The target is the Ada DNA repair metal-binding domain-containing protein, or possibly one domain of it.

Target sequence: MTPARTYTLLSAAGSYSSTTPGTLGGHRRSRIYGRLDCPSALRAIARGGYVQHRVFFADESTAVEAGYRPCGVCMREAYAAWKRAAR

Starting antibody Fv, numbered sequentially along each chain: VH: QVQLVESGGGVVQPGRSLRLSCAASGFTFSDYFMHWVRQAPGKGLEWVALIIFDNGIKYYSDSVKGRFTISRDNSKNTLYLQLKSLRPDDTAVYYCVGQDAYSTGSFDFHWGQGTLVTVSS VL: DIQMTQSPSSLSASIGDRVTITCRASRHIEDDLNWYQHKPGRAPKLLIYEASKLHAGVPSRFSGSGSGTDFTFTISSLQPEDFATYYCQQMVSTPWAFGGGTKVDIK

Predicted complex (target, then binder):
């Protein structure tokens, strides 16, 4: 039996341990969140500089509450709504 | 105990194909980005390919692009490398390498023991 | 792509000597650099990660320093089991770039 692992997730209150991996990823400098399989994020990870700033969220509401905005590539509808609200 | 065990290496003629396998145990395989790295006789280490998660995103070195295919089966904890159109300069020990997708920064990777591929007439 | 220039390509030293190996990156890579020991017939063994952090179980005679583009790996007192080839590796992006390696022979 593979030992259970823990994951470091982020919330508005800070980092915490979870037995469940995050469902979304984020970049703590740009404050952008998105899907774990976002092509832009994965390309950035593969090309460098992104990994050391990567954070993980349990869900979208947690990411938003932590002050992150949706990715314009992989969260197009949410980003469009966010952009409209920012006007 | 963390283990990565490569298999499928052997001696083949130029132009032929091989499939390498890497069996993983002792860690959550689906949490890892998986790489192949090779070392030709008397040469340094050369990165070959990367597969990110189960979603089919793959990257290849220019030396193997179009000829090699990386794949994985998370239900079997196994990584694969399909080597086609083999050339003598593909002769190398091929290593399976695991990179934790849920960590930040560069730290502990898991390396296999390697499997030897020899391409000769 | 990031190129790693490692020097020297080989060296000979006596047991107890201080050994120093350098790597230079073609681009700024912060501290995202690993050092490996590789012995024939074995998998590469991680010694140093994040340029200066000692991996678990690695003897304290091994150390690393540097950031940005210039990095140094040191064995403070060479032991017989340290006969190996050493590699630096940038960990910023694929393609991963390895230094050309430094073969350390015990005289």
């Amino acid at each position: 039996m593979t030992p259970a692992r823990t994951y470091t997730l982020l919330s508005a209150a800070g980092s915490y341990s979870s037995t469940t991996p995050g469902t979304l990823g984020g970049h703590r400098r740009s404050r952008i969140y998105g899907r774990l399989d976002c092509p832009s994020a994965l390309r950035a990870i593969a090309r460098g500089g992104y990994v050391q700033h990567r954070v993980f969220f349990a869900d979208e509401s947690t990411a938003v509450e932590a002050g992150y905005r949706p990715c314009g590539v992989c969260m197009r509808e949410a980003y469009a709504a966010w952009k409209r609200a920012a006007r | 105990q963390v283990q990565l065990v490569e298999s499928g290496g052997g001696v083949v003629q130029p132009g032929r194909s091989l499939r390498l396998s890497c069996a993983a145990s002792g860690f959550t395989f689906s949490d890892y980005f998986m790489h192949w790295v090779r070392q030709a006789p008397g040469k340094g280490l050369e990165w070959v390919a990367l597969i990110i998660f189960d979603n089919g995103i793959k990257y290849y070195s220019d030396s193997v692009k179009g000829r090699f295919t990386i794949s994985r089966d998370n239900s079997k904890n196994t990584l694969y490398l399909q080597l086609k159109s083999l050339r003598p300069d593909d002769t190398a020990v091929y290593y399976c390498v695991g990179q934790d997708a849920y960590s930040t920064g560069s730290f502990d990777f898991h390396w296999g023991q390697g499997t030897l591929v020899t391409v000769s007439s | 792509d990031i190129q790693m220039t490692q020097s020297p390509s080989s060296l000979s030293a006596s047991i107890g000597d201080r050994v120093t190996i350098t790597c230079r990156a073609s681009r700024h890579i912060e501290d995202d650099l690993n050092w490996y020991q590789h012995k024939p017939g074995r998998a590469p063994k991680l010694l140093i990660y994040e340029a200066s952090k000692l991996h678990a179980g690695v003897p304290s005679r091994f150390s690393g320093s540097g950031s940005g583009t210039d990095f140094t790996f040191t064995i403070s007192s060479l032991q017989p089991e340290d006969f190996a080839t050493y590699y630096c590796q940038q960990m910023v992006s694929t393609p991963w770039a390895f230094g050309g390696g430094t073969k350390v022979d015990i005289k």

All structures here are computed, and whether an edit strengthens, weakens or maintains binding is likewise a prediction, with nothing measured.

## VH D100E

VH Asp100, in CDR-H3, forms a salt bridge with target Arg5, and D100E lengthens it by one methylene. The modelled interaction gets weaker, and the variant has no reliable docked position. Since the charge is unchanged, the likely problem is reach: the shorter aspartate may hold its carboxylate just where the arginine can meet it.

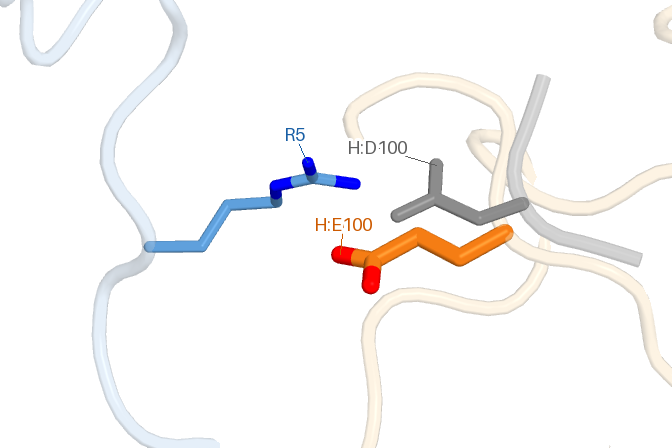
VH D100E near target Arg5, overlaid on the earlier pose, with the old side chain gray, the new one orange and the target blue. Only one of the repeated predictions is pictured each time, with dashes for its possible hydrogen bonds; the text counts only contacts that most of the models share.

## VH F33P + VL V92F

VH Phe33, in CDR-H1, grazes target Ile45, while VL Val92, in CDR-L3, rests against target Gly48. With proline and phenylalanine in their places, the Fv is less likely to bind, by the model. No convincing complex emerges. Proline could distort its loop, or the new ring could crowd the target backbone.

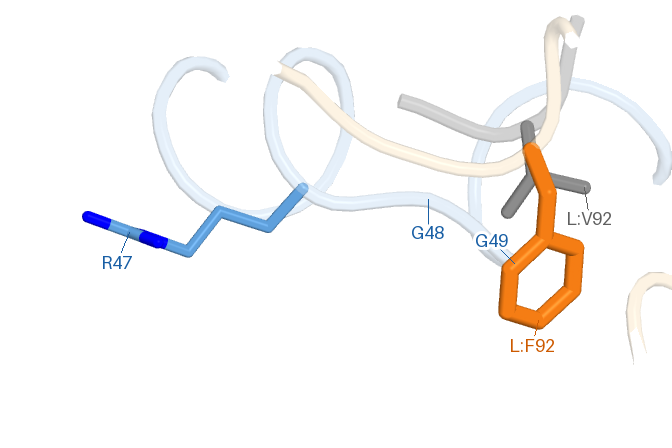
VL V92F superposed on the earlier pose, with target Arg47, Gly48 and Gly49.

## VH D31S + VH G105Q

VH Asp31 pairs with target Arg5 and both hydrogen-bonds to and lies against target Tyr7. VH Gly105 only brushes target Gln52. Changing them to serine and glutamine weakens the modelled interaction and leaves the pose uncertain. Serine cannot make the salt bridge, a plausible cost, though replacing a glycine may also strain CDR-H3.

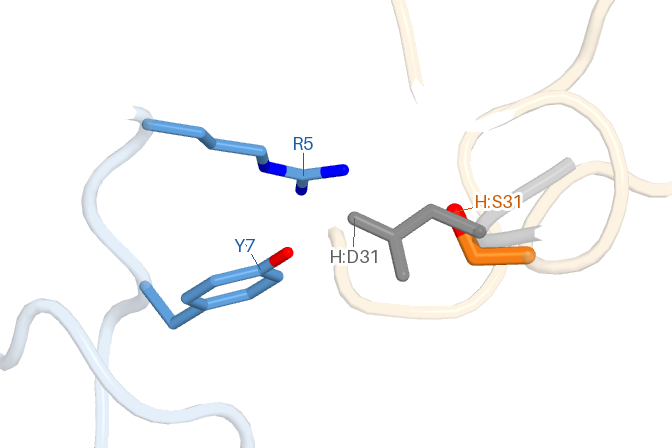
VH D31S with target Arg5 and Tyr7.

## VH D31E + VL V92G

This variant lengthens VH Asp31, the partner of target Arg5 and Tyr7, and strips the VL Val92 side chain from beside target Gly48. Predicted binding is about the same, so the starting design remains the running best.

Glu31 reproduces the aspartate's interactions, and Gly92 skims target Gly48 and Gly49. VH Thr104 gains hydrogen bonds and packing with target Thr8, while VH Tyr102 loses target Phe56 and VL Ser93 stops packing against target Arg47. VH position 31 appears to accept either acid.

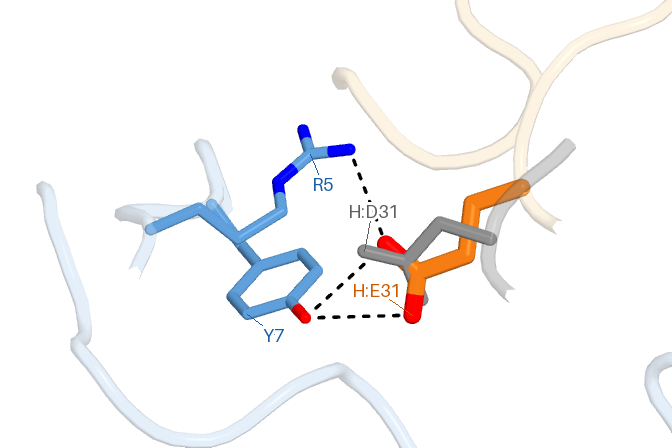
VH D31E alongside target Arg5 and Tyr7.

## VH N55D + VH D100E

VH Asn55, in CDR-H2, has no persistent contact with the target. It becomes aspartate, while VH Asp100, salt-bridged to target Arg5, again becomes glutamate. The modelled interaction is weaker, with no dependable pose. D100E did the same alone, so we learn only that N55D does not rescue it.

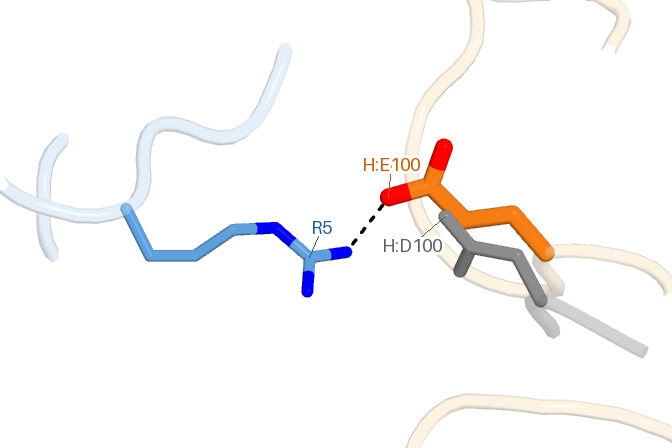
VH D100E and target Arg5.

## VH S103N + VL T94F

VH Ser103 lightly touches target Val51, and VL Thr94 hydrogen-bonds to the backbone of target Ala46. With asparagine and phenylalanine there, the model finds binding less likely and cannot place the Fv with confidence. Both side chains grow, and the ring also gives up a hydroxyl, so either edit could be responsible.

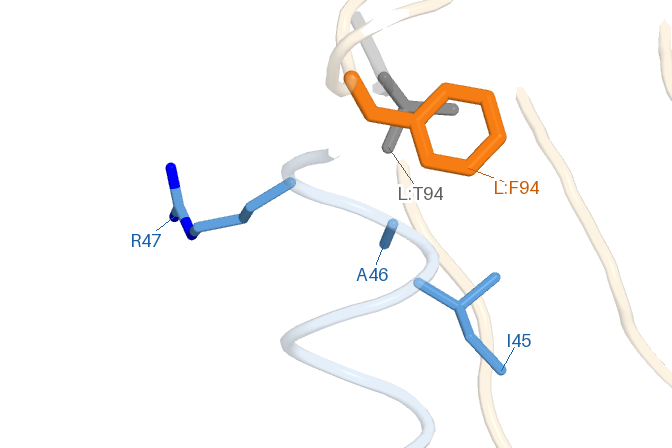
VL T94F laid onto the earlier pose, with target Ile45, Ala46 and Arg47.

## VH I57L + VH Y102M

VH Ile57, in CDR-H2, leans on target Leu42, and VH Tyr102, in CDR-H3, sits against target Tyr7, Pro21 and Phe56. They become leucine and methionine. The modelled interaction gets much stronger, and this variant becomes the running best.

Leu57 keeps Leu42 and extends along the helix to target Arg43. Met102 keeps Tyr7 and Phe56 but leaves Pro21. Elsewhere, VH Phe33 and Gln99 close on target Val51 and VH Ser103 hydrogen-bonds to the backbone of target Thr8, although VL Ser93 loses its packing against target Arg47. A flexible methionine may let CDR-H3 settle more snugly than a rigid ring does, but the gain belongs to the pair.

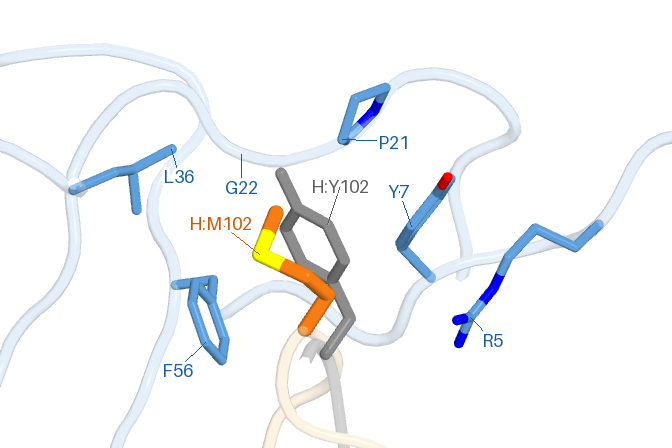
VH Y102M among target Arg5, Tyr7, Pro21, Gly22, Leu36 and Phe56.

## VH L50S + VH S103R

In the running best, VH Leu50 contacts target Ala46, and VH Ser103 bonds to the target Thr8 backbone. Serine at 50 and arginine at 103 make the Fv far less likely to bind, by the model. There is no trustworthy pose to inspect. One edit removes nonpolar surface from the helix contact, and the other brings bulk and positive charge near target Arg5, so both are plausible liabilities.

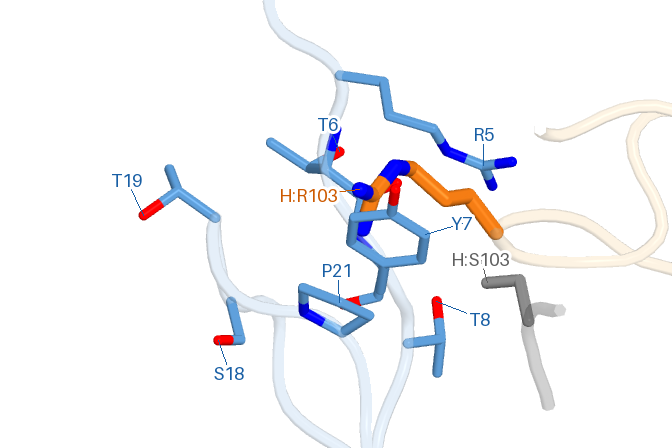
VH S103R overlaid on the earlier pose, with target Arg5, Thr6, Tyr7, Thr8, Ser18, Thr19 and Pro21.

## VH F27L + VH I52V

These edits shrink residues with only glancing contacts: VH Phe27 with target Thr2, and VH Ile52 with target Leu42 and Ala46. The modelled interaction weakens. Leu27 has no lasting contact, and Val52 just reaches Leu42. Such small losses hardly explain the result; the larger side chains may help support their own loops.

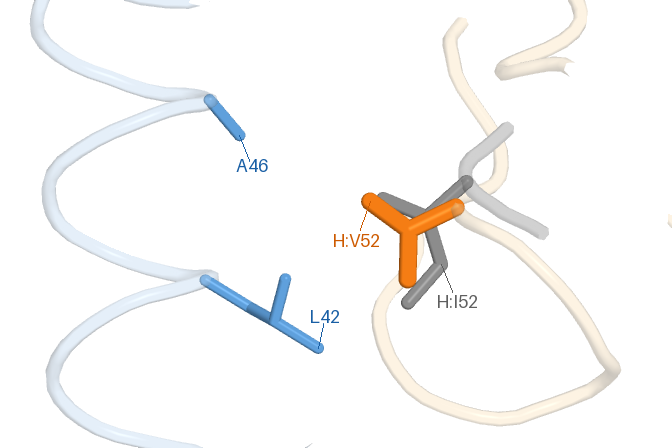
VH I52V beside target Leu42 and Ala46.

## VH S103E + VL T94I

VH Ser103 bonds to the target Thr8 backbone, and VL Thr94 now makes a main-chain hydrogen bond with target Arg47. Substituting glutamate and isoleucine leaves the modelled interaction much weaker.

Locally, Glu103 looks comfortable, keeping the backbone bond and also bonding to the Thr8 side chain. Ile94 trades its bond for packing against target Ala46. VH Met102 gains target Leu36, and VH Thr104 bonds to the target Arg54 backbone. However, VH Phe33 and Gln99 lose target Val51, and VH Leu50 loses Ala46. The new contacts apparently fail to repay that looser hold on the helical face.

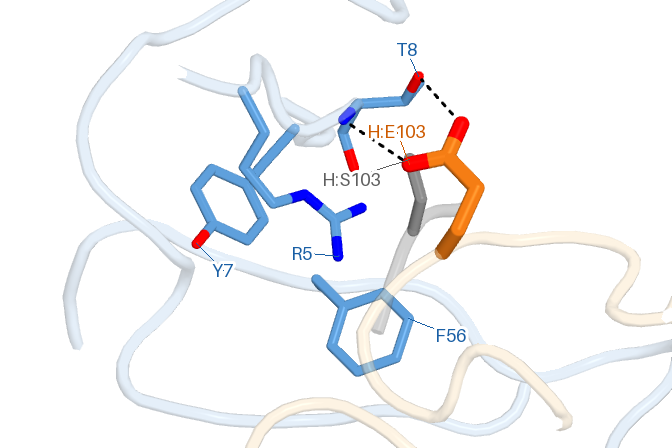
VH S103E with target Arg5, Tyr7, Thr8 and Phe56.

## VH F27Y + VH F107G

VH Phe27, marginally in contact with target Thr2, gains a hydroxyl, while VH Phe107, lying against target Gln52, is cut back to glycine. By the model, binding becomes far less likely. Tyr27 still only grazes Thr2, Gly107 makes no stable contact, and VH Leu57 slips off target Arg43. Removing the ring is the likelier cause, since it may both cover Gln52 and brace CDR-H3, though the edits are not separated.

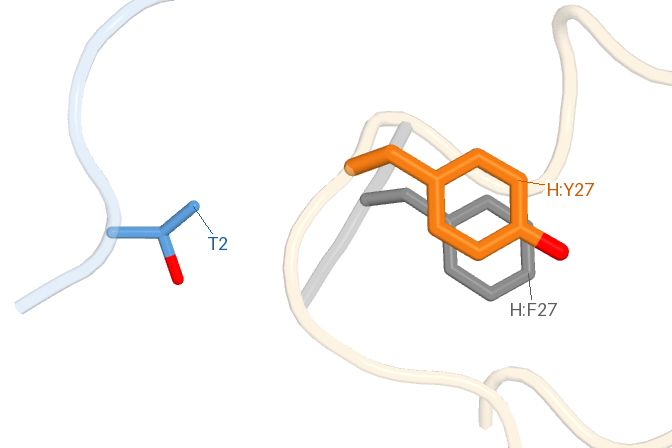
VH F27Y next to target Thr2.

## VH Y32W + VL V92N

VH Tyr32 sits at the fringe of target Arg5, and VL Val92 skims target Gly48, Gly49 and Tyr50. With tryptophan and asparagine, the modelled interaction weakens sharply and no clear binding mode remains. The original light contacts say little about why. An indole may be too large beside the Arg5 salt bridges, or the amide may find no partner.

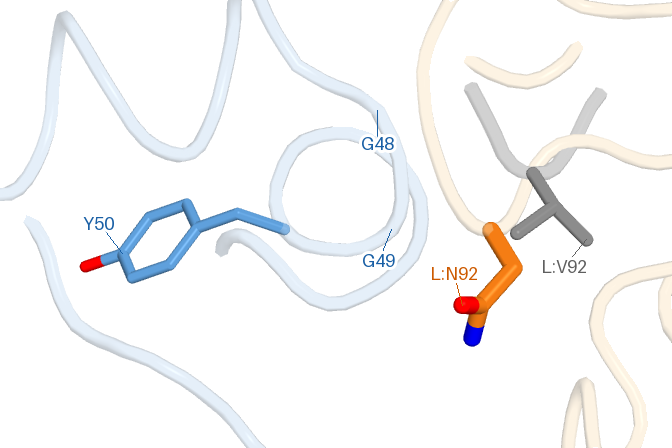
VL V92N with target Gly48, Gly49 and Tyr50.

## VH T104Y

VH Thr104, in CDR-H3, pairs main chain to main chain with target Thr8, also hydrogen-bonds to the backbones of Thr8 and target Phe56, and nestles against Thr8 and target Val55. Tyrosine here strengthens the modelled interaction, and the edit joins the running best.

The main-chain pairing and packing survive, the other hydrogen bonds go, and the ring reaches target Arg28. An aromatic face suits the long chain and flat guanidinium of arginine, and that added contact seems to outweigh the threonine hydroxyl.

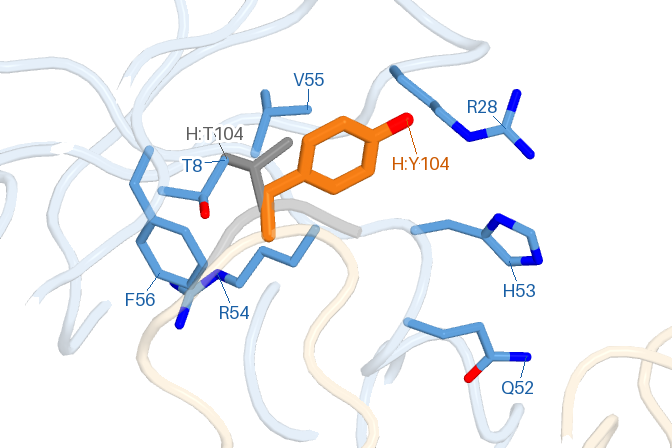
VH T104Y with target Thr8, Arg28, Gln52, His53, Arg54, Val55 and Phe56.

## VH L57M + VH D100N

VH Leu57 covers target Leu42 and Arg43, and VH Asp100 holds target Arg5. Methionine and asparagine in these positions make the Fv much less likely to bind, by the model, and its placement becomes unreliable. Asparagine keeps the size of aspartate but drops the charge. Taken with D100E, this suggests the position needs both, although L57M may contribute.

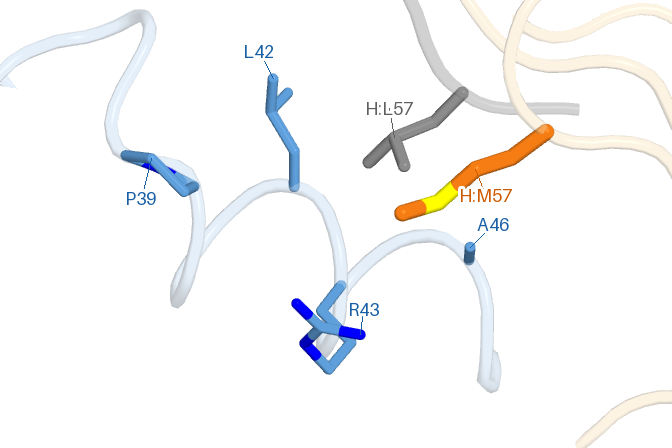
VH L57M with target Pro39, Leu42, Arg43 and Ala46.

## VH Y59F + VH S103R

VH Tyr59, lying across target Ala46 and Arg47, loses its hydroxyl, and VH Ser103, bonded to the target Thr8 backbone, again becomes arginine. The modelled interaction is far weaker, with no credible pose. Arg103 has now appeared with different partner edits and the same result, which casts suspicion on its bulk or charge.

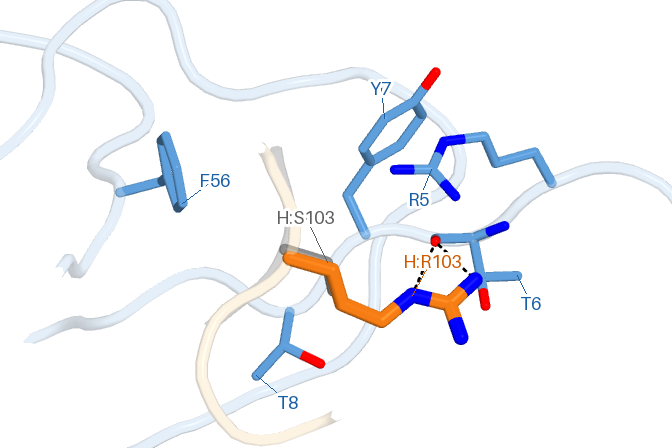
VH S103R with target Arg5, Thr6, Tyr7, Thr8 and Phe56.

## VH T28V + VL T94I

VH Thr28, in CDR-H1, just reaches target Arg5, while VL Thr94 hydrogen-bonds to the backbone of target Ala46 and Arg47. With valine and isoleucine, the modelled interaction gets stronger, and both edits are carried into the running best.

Val28 packs against target Pro3 and Arg5, and Ile94 exchanges its hydrogen bonds for contact with Arg47. Both keep threonine's branched shape while offering nonpolar surface, which probably suits proline and the aliphatic stems of the arginines. Neither is tested alone, but this tolerance of T94I points to S103E as the likelier problem in their earlier pairing.

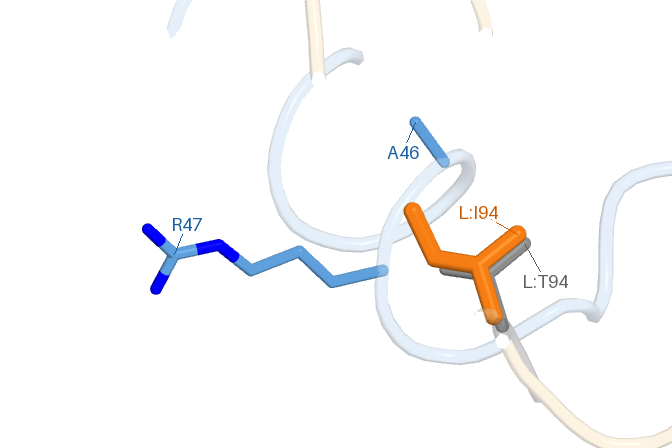
VL T94I beside target Ala46 and Arg47.

## VH Y59F

Here the hydroxyl of VH Tyr59, the residue against target Ala46 and Arg47, is the only thing removed. The modelled interaction is essentially unchanged, and the running best keeps tyrosine. Phe59 contacts target Arg43 and Ala46, VH Leu57 picks up target Pro39, and VH Phe33 loses target Ile45. The hydroxyl seems dispensable, which further implicates S103R in the earlier double edit.

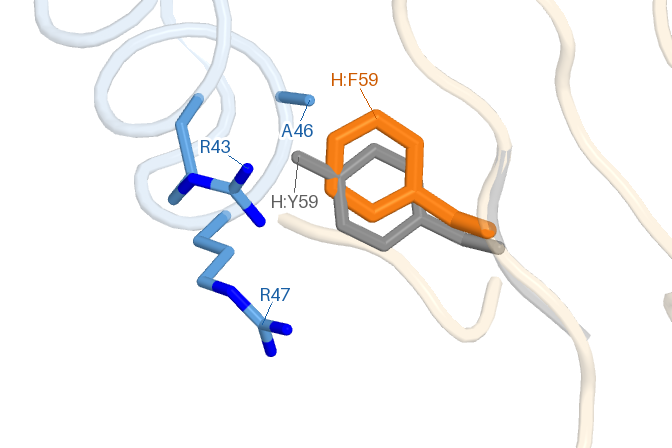
VH Y59F with target Arg43, Ala46 and Arg47.

## VH M102L

VH Met102 now lies against target Tyr7 and Leu36, and M102L gives it a branched side chain of similar size. The variant is far less likely to bind, by the model.

Leu102 keeps those contacts and adds target Phe56, while VH Ile52 gains target Leu42. Yet VH Phe33 loses target Ala46 and Val51, and VH Leu50 loses Ala46. The less adaptable leucine may fit its own site only by shifting the Fv on the helical face, much as seen with S103E + T94I.

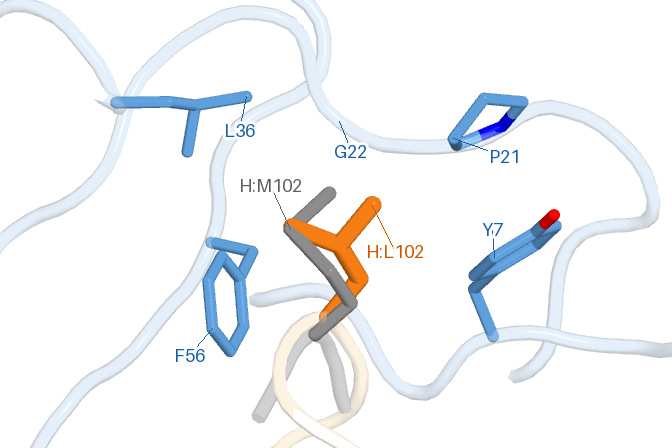
VH M102L among target Tyr7, Pro21, Gly22, Leu36 and Phe56.

## The final design

The best design overall carries VH T28V + I57L + Y102M + T104Y and VL T94I. Its interface is modelled with confidence, and its predicted binding is much stronger than that of the starting Fv.

Final sequence: VH: QVQLVESGGGVVQPGRSLRLSCAASGFVFSDYFMHWVRQAPGKGLEWVALIIFDNGLKYYSDSVKGRFTISRDNSKNTLYLQLKSLRPDDTAVYYCVGQDAMSYGSFDFHWGQGTLVTVSS VL: DIQMTQSPSSLSASIGDRVTITCRASRHIEDDLNWYQHKPGRAPKLLIYEASKLHAGVPSRFSGSGSGTDFTFTISSLQPEDFATYYCQQMVSIPWAFGGGTKVDIK

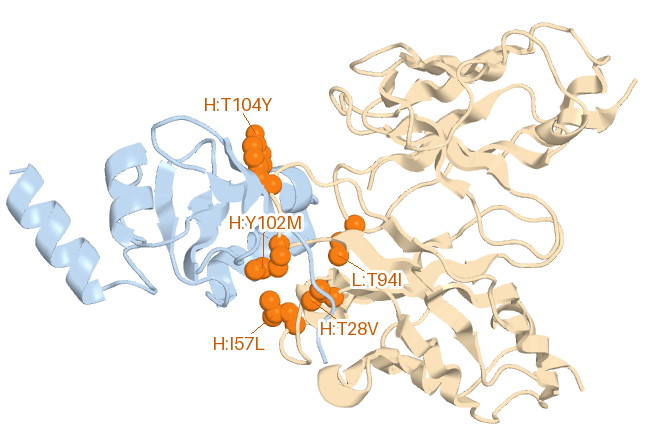
The whole final complex, with the target pale blue, the Fv pale orange and the side chains that differ from the start as orange spheres.

## What this target wants

Near the target's N-terminus, the predictions favor acids around Arg5: aspartate specifically at VH 100, and aspartate or glutamate at VH 31, with valine at VH 28 covering Pro3. In CDR-H3 they favor flexible methionine at VH 102 against target Tyr7 and Leu36, small serine at VH 103 along the Thr8 backbone, and tyrosine at VH 104, which in the final model both packs against and hydrogen-bonds to target Arg28.

From target Leu42 to Gln52, they favor broad, mostly nonpolar coverage. VH Phe33, Leu50, Phe53 and Leu57, an aromatic ring at VH 59 and VL Ile94 line the helix, while VH Phe33 and Gln99 meet Val51 and VH Phe107 meets Gln52. The main chain of VL Met91 and Val92 adds hydrogen bonds to target Gln52 and Gly49.

The predictions disfavor lengthening or neutralizing VH Asp100, leucine at VH 102 and, on evidence from paired edits, enlarging VH Ser103 or removing VH Phe107. They also warn against gaining a local contact at the cost of the packing around target Ala46 and Val51.